The target is a thioredoxin family protein from Campylobacterota, possibly a single domain of it: MKKLLFLLLLSISLFAYETDSWIHDYDKGLKLAQKEHKNIYLFIGADACKFCKIFKEKTLSQKSVMDRLHKEYILIYLSRDRHTIPKKFEKFGAPRHYFLDQNGKILFATFGVLEPAGFFTILDEAELNRGD

The starting design is a helical minibinder: MSREEREREFGRIMFPVIRPNLTVLEAHLDELERMADGAGKREVRALQRQAAELRRQTEALRRNKDAAALRRIHEEATRIFLGL

The predicted pose of the binder on its target:
């Protein structure tokens, strides 16, 4: 019992971040977005990135945030240390947030740690820019 | 909710987002400065002065969190960070 509970806790630790289950390949995410007729949320981070970690732990841990993201977007996470960053997004800074249409057009972009209320406000702004 | 109420709510929510994001921008520019050569350092220092101005503008909005001003600050900080 105690060892089984420890193994369950360790398994939970191995899936510490919601972004671990997201798409980690830009072209795959783009194809899926076209198939499902959804826009894309692209989060670009790094493994040794304090602000990326804060965003993952404080904002992406919130059920209300993840419910809206899964409903409205194809979710792509790219770490500049582990994943291929397309030339279009080849910048050093992290964290970066891109809201794209189904063809990869940037509808809205921002950076930094976005707390839950601020993140919802950014999502609303991104939806207002769709008419471009 | 009235338009005025929506704008006040935007300011209330986004002020505590923008202030820490200026710290993210400053840290990013400090790292770029350390990596750059002499001419590149001058270019990054100009961006650091711009970021410092955005921080002054943001702190001036602490008591009255004007939504249009905060949007402009956030957009300019984003342009500097993303290289747009």
């Amino acid at each position: 019992m105690k060892k089984l509970l420890f193994l369950l806790l360790l398994s939970i630790s191995l899936f510490a971040y919601e972004t671990d289950s997201w798409i980690h390949d830009y072209d795959k995410g783009l194809k899926l977005a076209q198939k499902e007729h959804k826009n894309i949320y692209l989060f670009i981070g790094a493994d040794a990135c304090k602000f990326c970690k804060i965003f993952k732990e404080k904002t992406l841990s919130q059920k209300s945030v993840m419910d809206r993201l899964h409903k409205e977007y194809i979710l792509i996470y790219l770490s500049r240390d582990r994943h291929t960053i397309p030339k279009k997004f080849e910048k050093f800074g992290a964290p970066r947030h891109y809201f794209l249409d189904q063809n990869g057009k940037i509808l809205f972009a921002t950076f930094g740690v976005l707390e839950p209320a601020g993140f919802f406000t950014i999502l609303d702004e991104a939806e207002l820019n769709r008419g471009d | 909710m009235s338009r005025e109420e929506r704008e006040r709510e935007f300011g209330r929510i986004m002020f505590p987002v923008i202030r820490p994001n200026l710290t993210v921008l400053e840290a990013h520019l400090d790292e770029l400065e350390r990596m750059a050569d002499g001419a590149g350092k001058r270019e990054v220092r100009a961006l650091q002065r711009q970021a410092a101005e955005l921080r002054r503008q943001t702190e001036a909005l602490r008591r009255n969190k004007d939504a249009a001003a905060l949007r402009r600050i956030h957009e300019e900080a984003t342009r500097i960070f993303l290289g747009l």

The binder's first and third helices cover a largely nonpolar site. The target contributes a strand bearing Thr110 and Phe111, loops spanning Lys91 to Pro95 and Gly112 to Glu115, a helix running from Ala117 to Glu125, and nearby Phe51. All structures and outcomes are computed by a predictive model, and none has been confirmed by experiment. Each variant is built on and compared with the reference, the best design so far.

## Variant 1: positions 23 and 28

In the first helix, p.Thr23Val replaces a residue with no steady target contact, and p.His28Asn one that rests against target Phe92. The variant is predicted to bind more tightly and becomes the reference. Asn28 hydrogen-bonds to the backbone of target Ala94, while Val23 grazes target Phe51. A short amide may suit the loop's exposed backbone, although either change could be responsible.

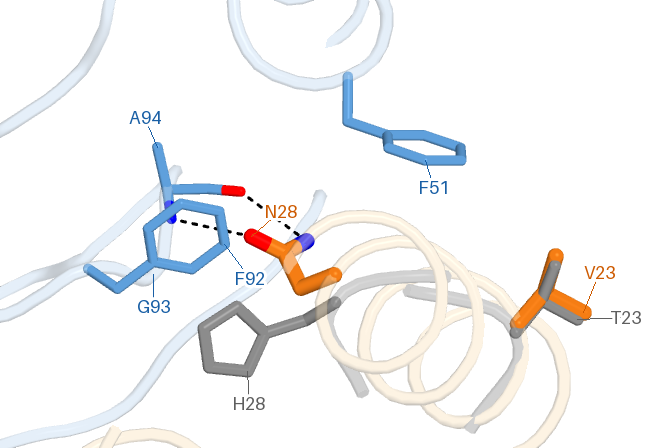
The p.His28Asn and p.Thr23Val changes near target Phe51, Phe92 and Ala94, with old side chains gray, new ones orange and target residues blue. Each close-up shows one of several predicted models, with close polar atoms joined by dashes; some don't hold up in repeat predictions, and the text doesn't count them.

## Variant 2: positions 16 and 20

The changes p.Pro16Glu and p.Pro20Leu remove first-helix prolines that make no lasting contact with the target. This pair scores above the reference and is carried forward. Leu20 lies against target Glu115, whereas Glu16 stays free. Binder Val17 now reaches target Gly118, though binder Asn21 loses its hydrogen bond to target Val113. Proline interrupts helical hydrogen bonding, so a more regular helix may contribute.

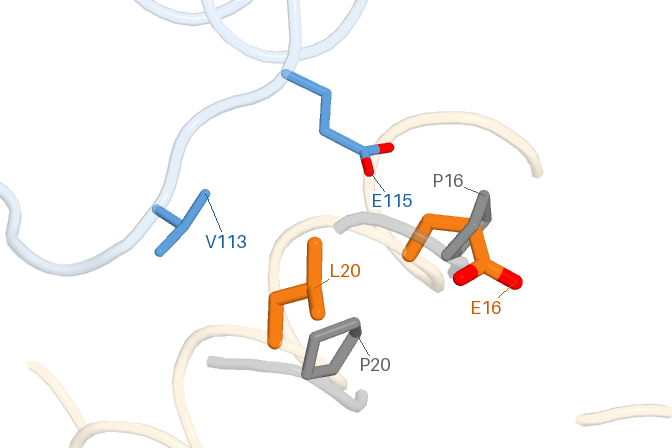
The p.Pro20Leu and p.Pro16Glu changes with target Val113 and Glu115.

## Variant 3: positions 25 and 71

Here p.Leu25Met alters a residue touching target Phe111, and p.Arg71His removes the third helix's salt bridge to target Glu125. Predicted binding is essentially unchanged, and the reference stays. Met25 keeps the aromatic contact, but His71 only brushes the glutamate. The salt bridge appears dispensable, perhaps because water competes for charges at the interface edge.

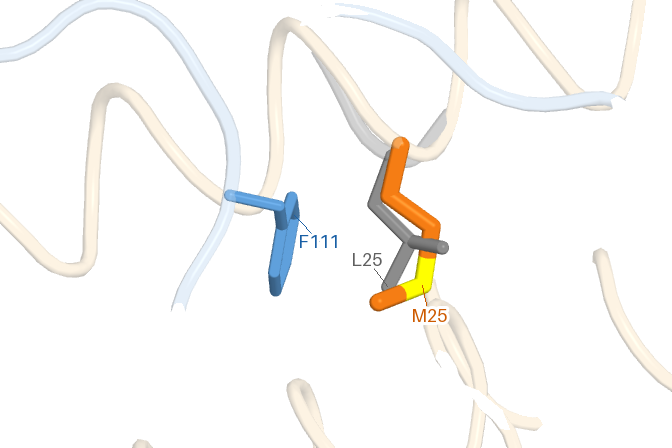
The p.Leu25Met change beside target Phe111.

## Variant 4: positions 17, 20 and 31

This variant combines p.Val17Ile, p.Leu20Tyr and p.Glu31Lys, whose original residues touch target Gly118, Glu115 and Phe92, respectively. Together they are predicted to weaken binding. Ile17 and Lys31 keep their partners, while Tyr20 turns to target Phe51 and Val113. Lys31 also comes close to target Arg80, so repulsion is plausible, as is crowding by the larger residues at 17 and 20.

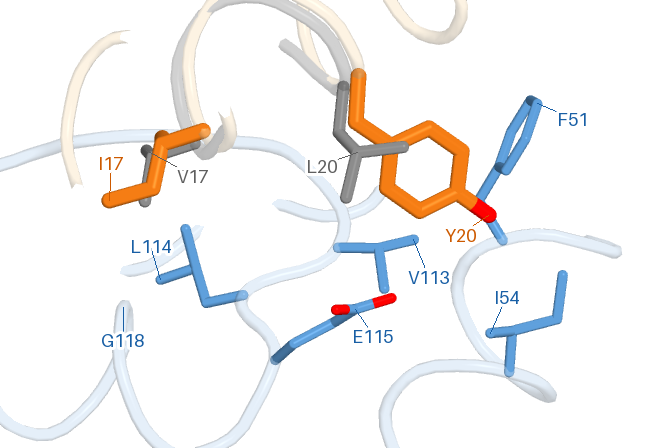
The p.Leu20Tyr and p.Val17Ile changes among target Phe51, Val113, Glu115 and Gly118.

## Variant 5: positions 21, 71 and 82

The changes are p.Asn21Trp, p.Arg71Ser and p.Leu82Thr. Asn21 touches target Phe111 and hydrogen-bonds to its backbone, Arg71 pairs with target Glu125, and Leu82 nestles among target Arg96, Tyr98, Ala109 and Thr110. The variant scores far below the reference. The model cannot place the binder reliably, so new contacts are unknown. A bulky central indole and reduced nonpolar surface at 82 are both possible causes.

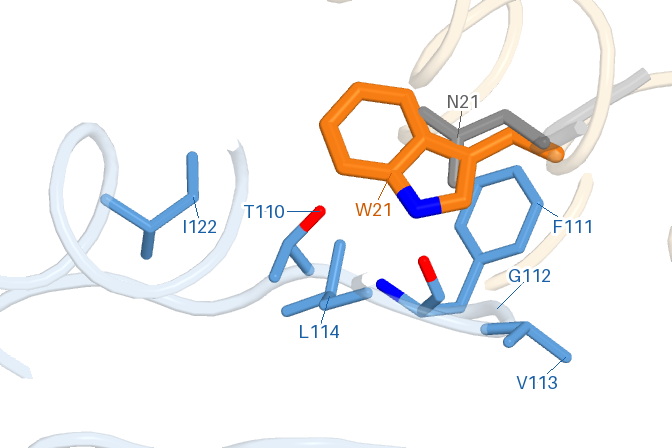
The p.Asn21Trp change with target Thr110 to Leu114 and Ile122.

## Variant 6: positions 21 and 74

Now p.Asn21Trp, at target Phe111, accompanies p.His74Gln, which replaces a hydrogen-bonding partner of target Thr110. The design is predicted to bind much more weakly. Trp21 retains the backbone bond and extends to target Gly112, Leu114 and Ile122, but Gln74 finds no stable partner, and binder Val17 and Leu20 leave target Gly118 and Glu115. Tryptophan may displace the helix, though the lost histidine bond could also matter.

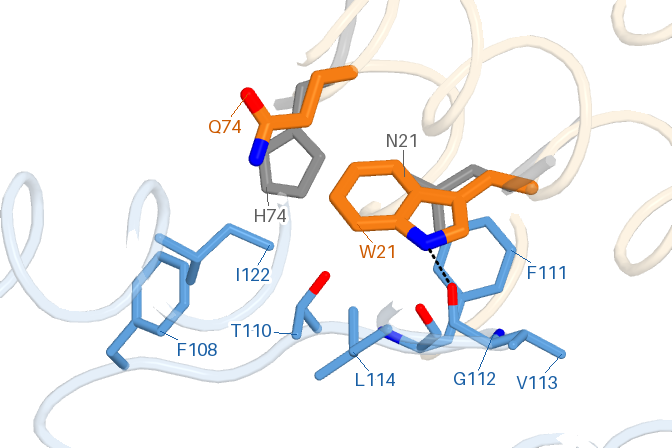
The p.Asn21Trp and p.His74Gln changes around target Thr110, Phe111, Leu114 and Ile122.

## Variant 7: positions 13, 28 and 81

This set comprises p.Ile13Val, p.Asn28Leu and p.Phe81Met. Ile13 touches target Ala117, Asn28 bonds to the target Ala94 backbone, and Phe81 sits among target Gly93, Ala94, Arg96 and Phe111. Predicted binding weakens. Val13 keeps its contact, but Leu28, unable to form a side-chain hydrogen bond, merely meets target Gly93. Met81 loses target Ala94 and Arg96. A poorer grip on this loop from both helices is the likely explanation.

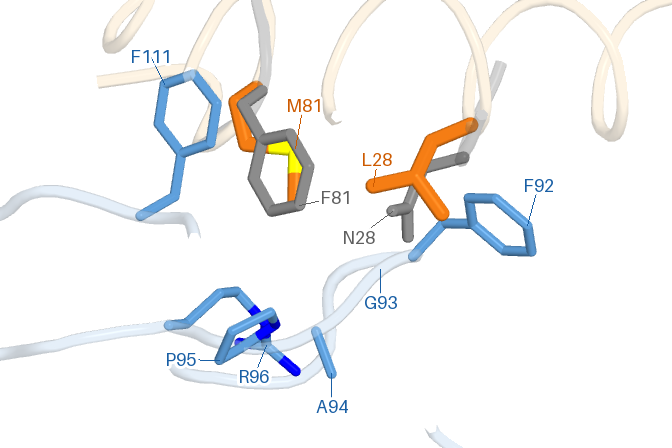
The p.Phe81Met and p.Asn28Leu changes beside target Phe92 to Arg96 and Phe111.

## Variant 8: positions 13, 21 and 71

The changes p.Ile13Asn, p.Asn21Asp and p.Arg71Asn affect residues contacting target Ala117, Phe111 and Glu125, respectively. The result scores below the reference. Neither new asparagine holds a target contact, and Asp21 touches Phe111 without bonding to its backbone. A partly buried carboxylate may be costly, but its effect cannot be separated from the other losses.

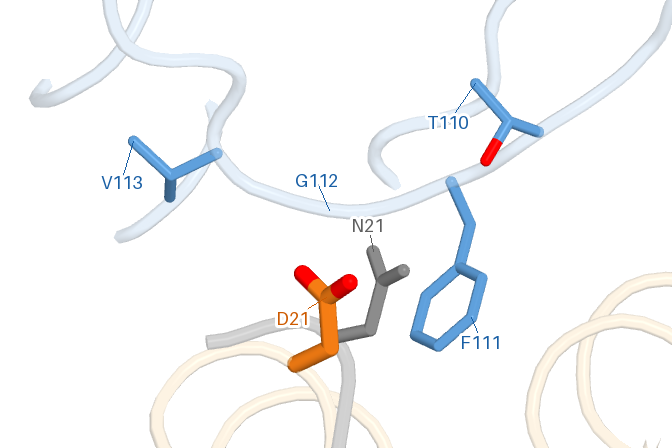
The p.Asn21Asp change beside target Thr110 to Val113.

## Variant 9: positions 20 and 31

With p.Leu20Met and p.Glu31Met, methionine replaces the neighbors of target Glu115 and Phe92. The variant scores level with the reference and is not retained. Met20 shifts to target Val113, and Met31 stays on Phe92. Both positions seem to accept a flexible nonpolar chain, and the negative charge at 31 appears unnecessary.

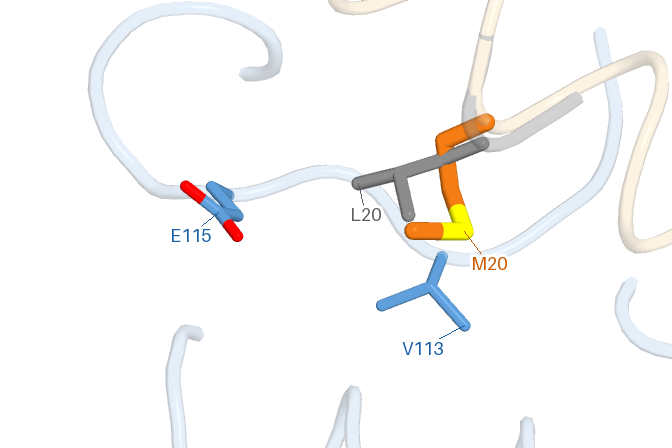
The p.Leu20Met change with target Val113 and Glu115.

## Variant 10: positions 21 and 27

Serine enters through p.Asn21Ser, at the backbone bond to target Phe111, and p.Ala27Ser, against target Phe51. The prediction hardly moves, leaving the reference in place. Both serines touch the same aromatic residues as before, although the hydrogen bond disappears. That bond is therefore probably not essential when position 21 is small and uncharged.

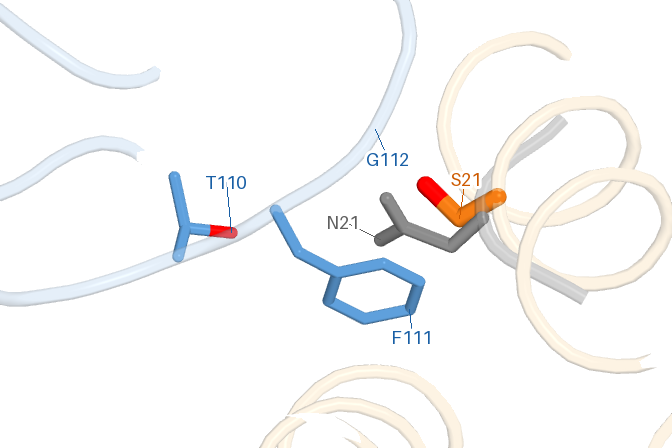
The p.Asn21Ser change beside target Thr110, Phe111 and Gly112.

## Variant 11: positions 17, 23 and 27

Charges are introduced by p.Val17Asp, at target Gly118, and by p.Val23Lys and p.Ala27Lys, both at target Phe51. Binding is predicted to remain about the same, and the changes are dropped. Asp17 touches target Leu114 and bonds to the backbone of target Glu115, a gain perhaps offset by their like charges. Lys27 keeps Phe51, while Lys23 only skims it. The lysines can probably point their charged tips into solvent.

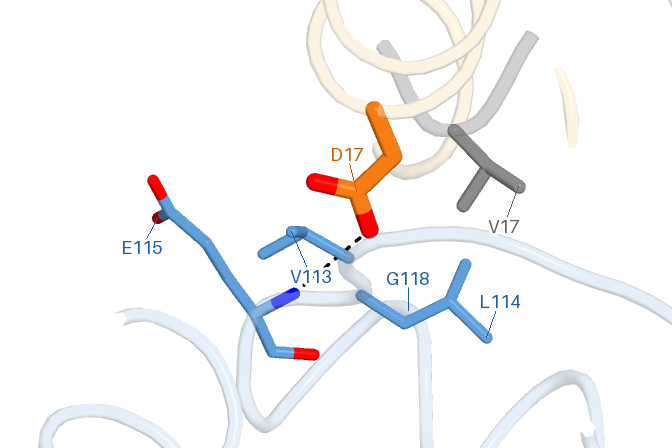
The p.Val17Asp change near target Leu114, Glu115 and Gly118.

## Variant 12: positions 10, 17 and 82

This variant joins p.Phe10Asp, p.Val17Ile and p.Leu82Gln. Phe10 covers target Thr121, Val17 meets target Gly118, and Leu82 lies on the strands around target Tyr98. The combination is predicted to weaken binding greatly. Ile17 stays in place, but Asp10 disengages and Gln82 keeps only a backbone bond to target Lys91. Binder His74 also loses target Thr110. Removing nonpolar packing from both helices probably explains much of the decline.

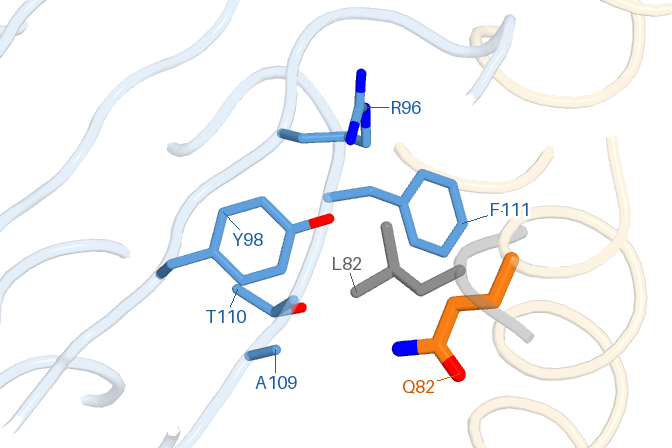
The p.Leu82Gln change with target Arg96, Tyr98, Ala109 and Thr110.

## Variant 13: positions 21, 61 and 69

The change p.Asn21Gln lengthens the amide at target Phe111, while p.Leu61Gln and p.Ala69Val alter second- and third-helix residues without steady target contacts. Predicted binding strengthens, making this the reference. Gln21 keeps the Phe111 interactions and adds a hydrogen bond to target Thr110. Its extra reach is the likeliest reason, although Gln61 and Val69, still off the interface, could act through the fold.

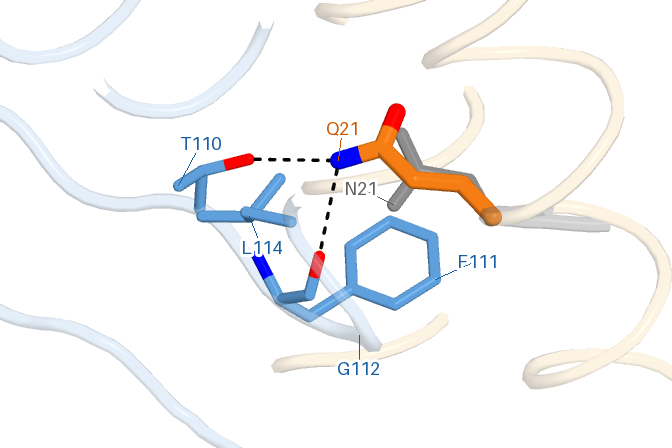
The p.Asn21Gln change beside target Thr110, Phe111 and Leu114.

## Variant 14: positions 32 and 81

Here p.Leu32Ile modifies a contact with target Phe92, and p.Phe81Tyr adds a hydroxyl to the ring between target Ala94 and Phe111. The pair is predicted to bind more weakly. Both retain their packing, and Tyr81 bonds to the Ala94 backbone, while binder Asn28 loses its own bond there. The hydroxyl may simply displace an existing partner, and isoleucine may suit the helix less well.

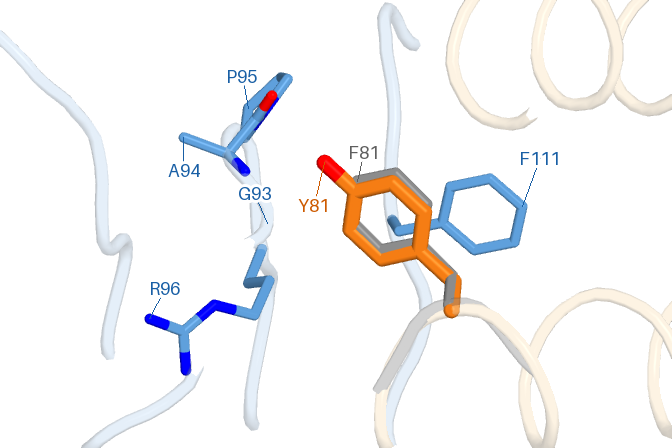
The p.Phe81Tyr change among target Gly93, Ala94, Arg96 and Phe111.

## Variant 15: positions 24 and 71

The change p.Val24Trp enlarges a residue touching target Phe51 and Gly112, and p.Arg71Gln neutralizes the partner of target Glu125. This design scores below the reference. Gln71 hydrogen-bonds to the glutamate and Trp24 additionally reaches target Val113, but binder Val17 and Leu20 lose their target contacts. Since variant 3 tolerates losing the salt bridge, the indole wedging the helix away is the stronger suspect.

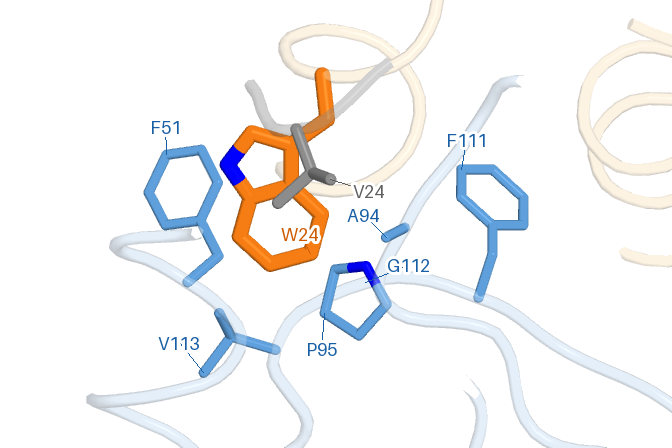
The p.Val24Trp change among target Phe51, Gly112 and Val113.

## Variant 16: positions 21, 31 and 81

The changes are p.Gln21Phe, p.Glu31Val and p.Phe81Leu. Gln21 bonds to target Thr110 and Phe111, Glu31 touches target Phe92, and Phe81 bridges the target's Ala94 loop and Phe111. Predicted binding falls steeply, and no dependable arrangement of the complex emerges. Phenylalanine cannot supply the amide's hydrogen bonds and may crowd the strand, while leucine may underfill the space at 81.

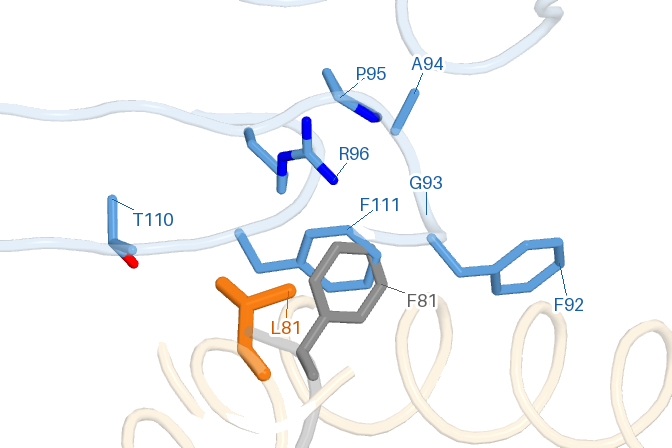
The p.Phe81Leu change with target Gly93, Ala94, Arg96 and Phe111.

## What the target favors

The best design is variant 13: MSREEREREFGRIMFEVIRLQLVVLEANLDELERMADGAGKREVRALQRQAAELRRQTEAQRRNKDAAVLRRIHEEATRIFLGL

It carries p.Pro16Glu, p.Pro20Leu, p.Asn21Gln, p.Thr23Val, p.His28Asn, p.Leu61Gln and p.Ala69Val. Its interface is confidently modelled, and it is predicted to bind far more tightly than the starting design.

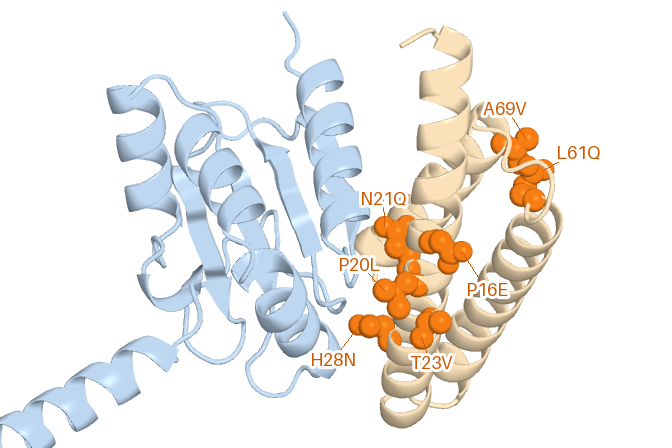
The final complex, with the target pale blue, the binder pale orange and side chains that differ from the start shown as orange spheres.

Because the changes come in groups, preferences at single positions remain inferences. The predictions favor nonpolar packing around target Phe111, supplied by binder Leu25, Ala77, Thr78 and Phe81. On either side, binder Phe10 and Met14 cover the target helix at Thr121, Leu32 and Met35 cover target Phe92, and Leu82 meets target Arg96 and Tyr98. They also favor neutral hydrogen-bonding groups: binder Gln21 at target Thr110 and the Phe111 backbone, Asn28 at the target Ala94 backbone, and His74 at target Thr110. The first helix fares better without its prolines at 16 and 20.

Binder positions 23 and 27 tolerate lysine, 20, 25 and 31 accept methionine, and the salt bridge at 71 seems optional. The predictions argue against aromatic bulk at 20, 21 or 24, negative charge at 21, positive charge at 31, polar residues at 10 or 82, and replacing Phe81. Above all, they favor side chains that fit without pushing their neighbors off the target.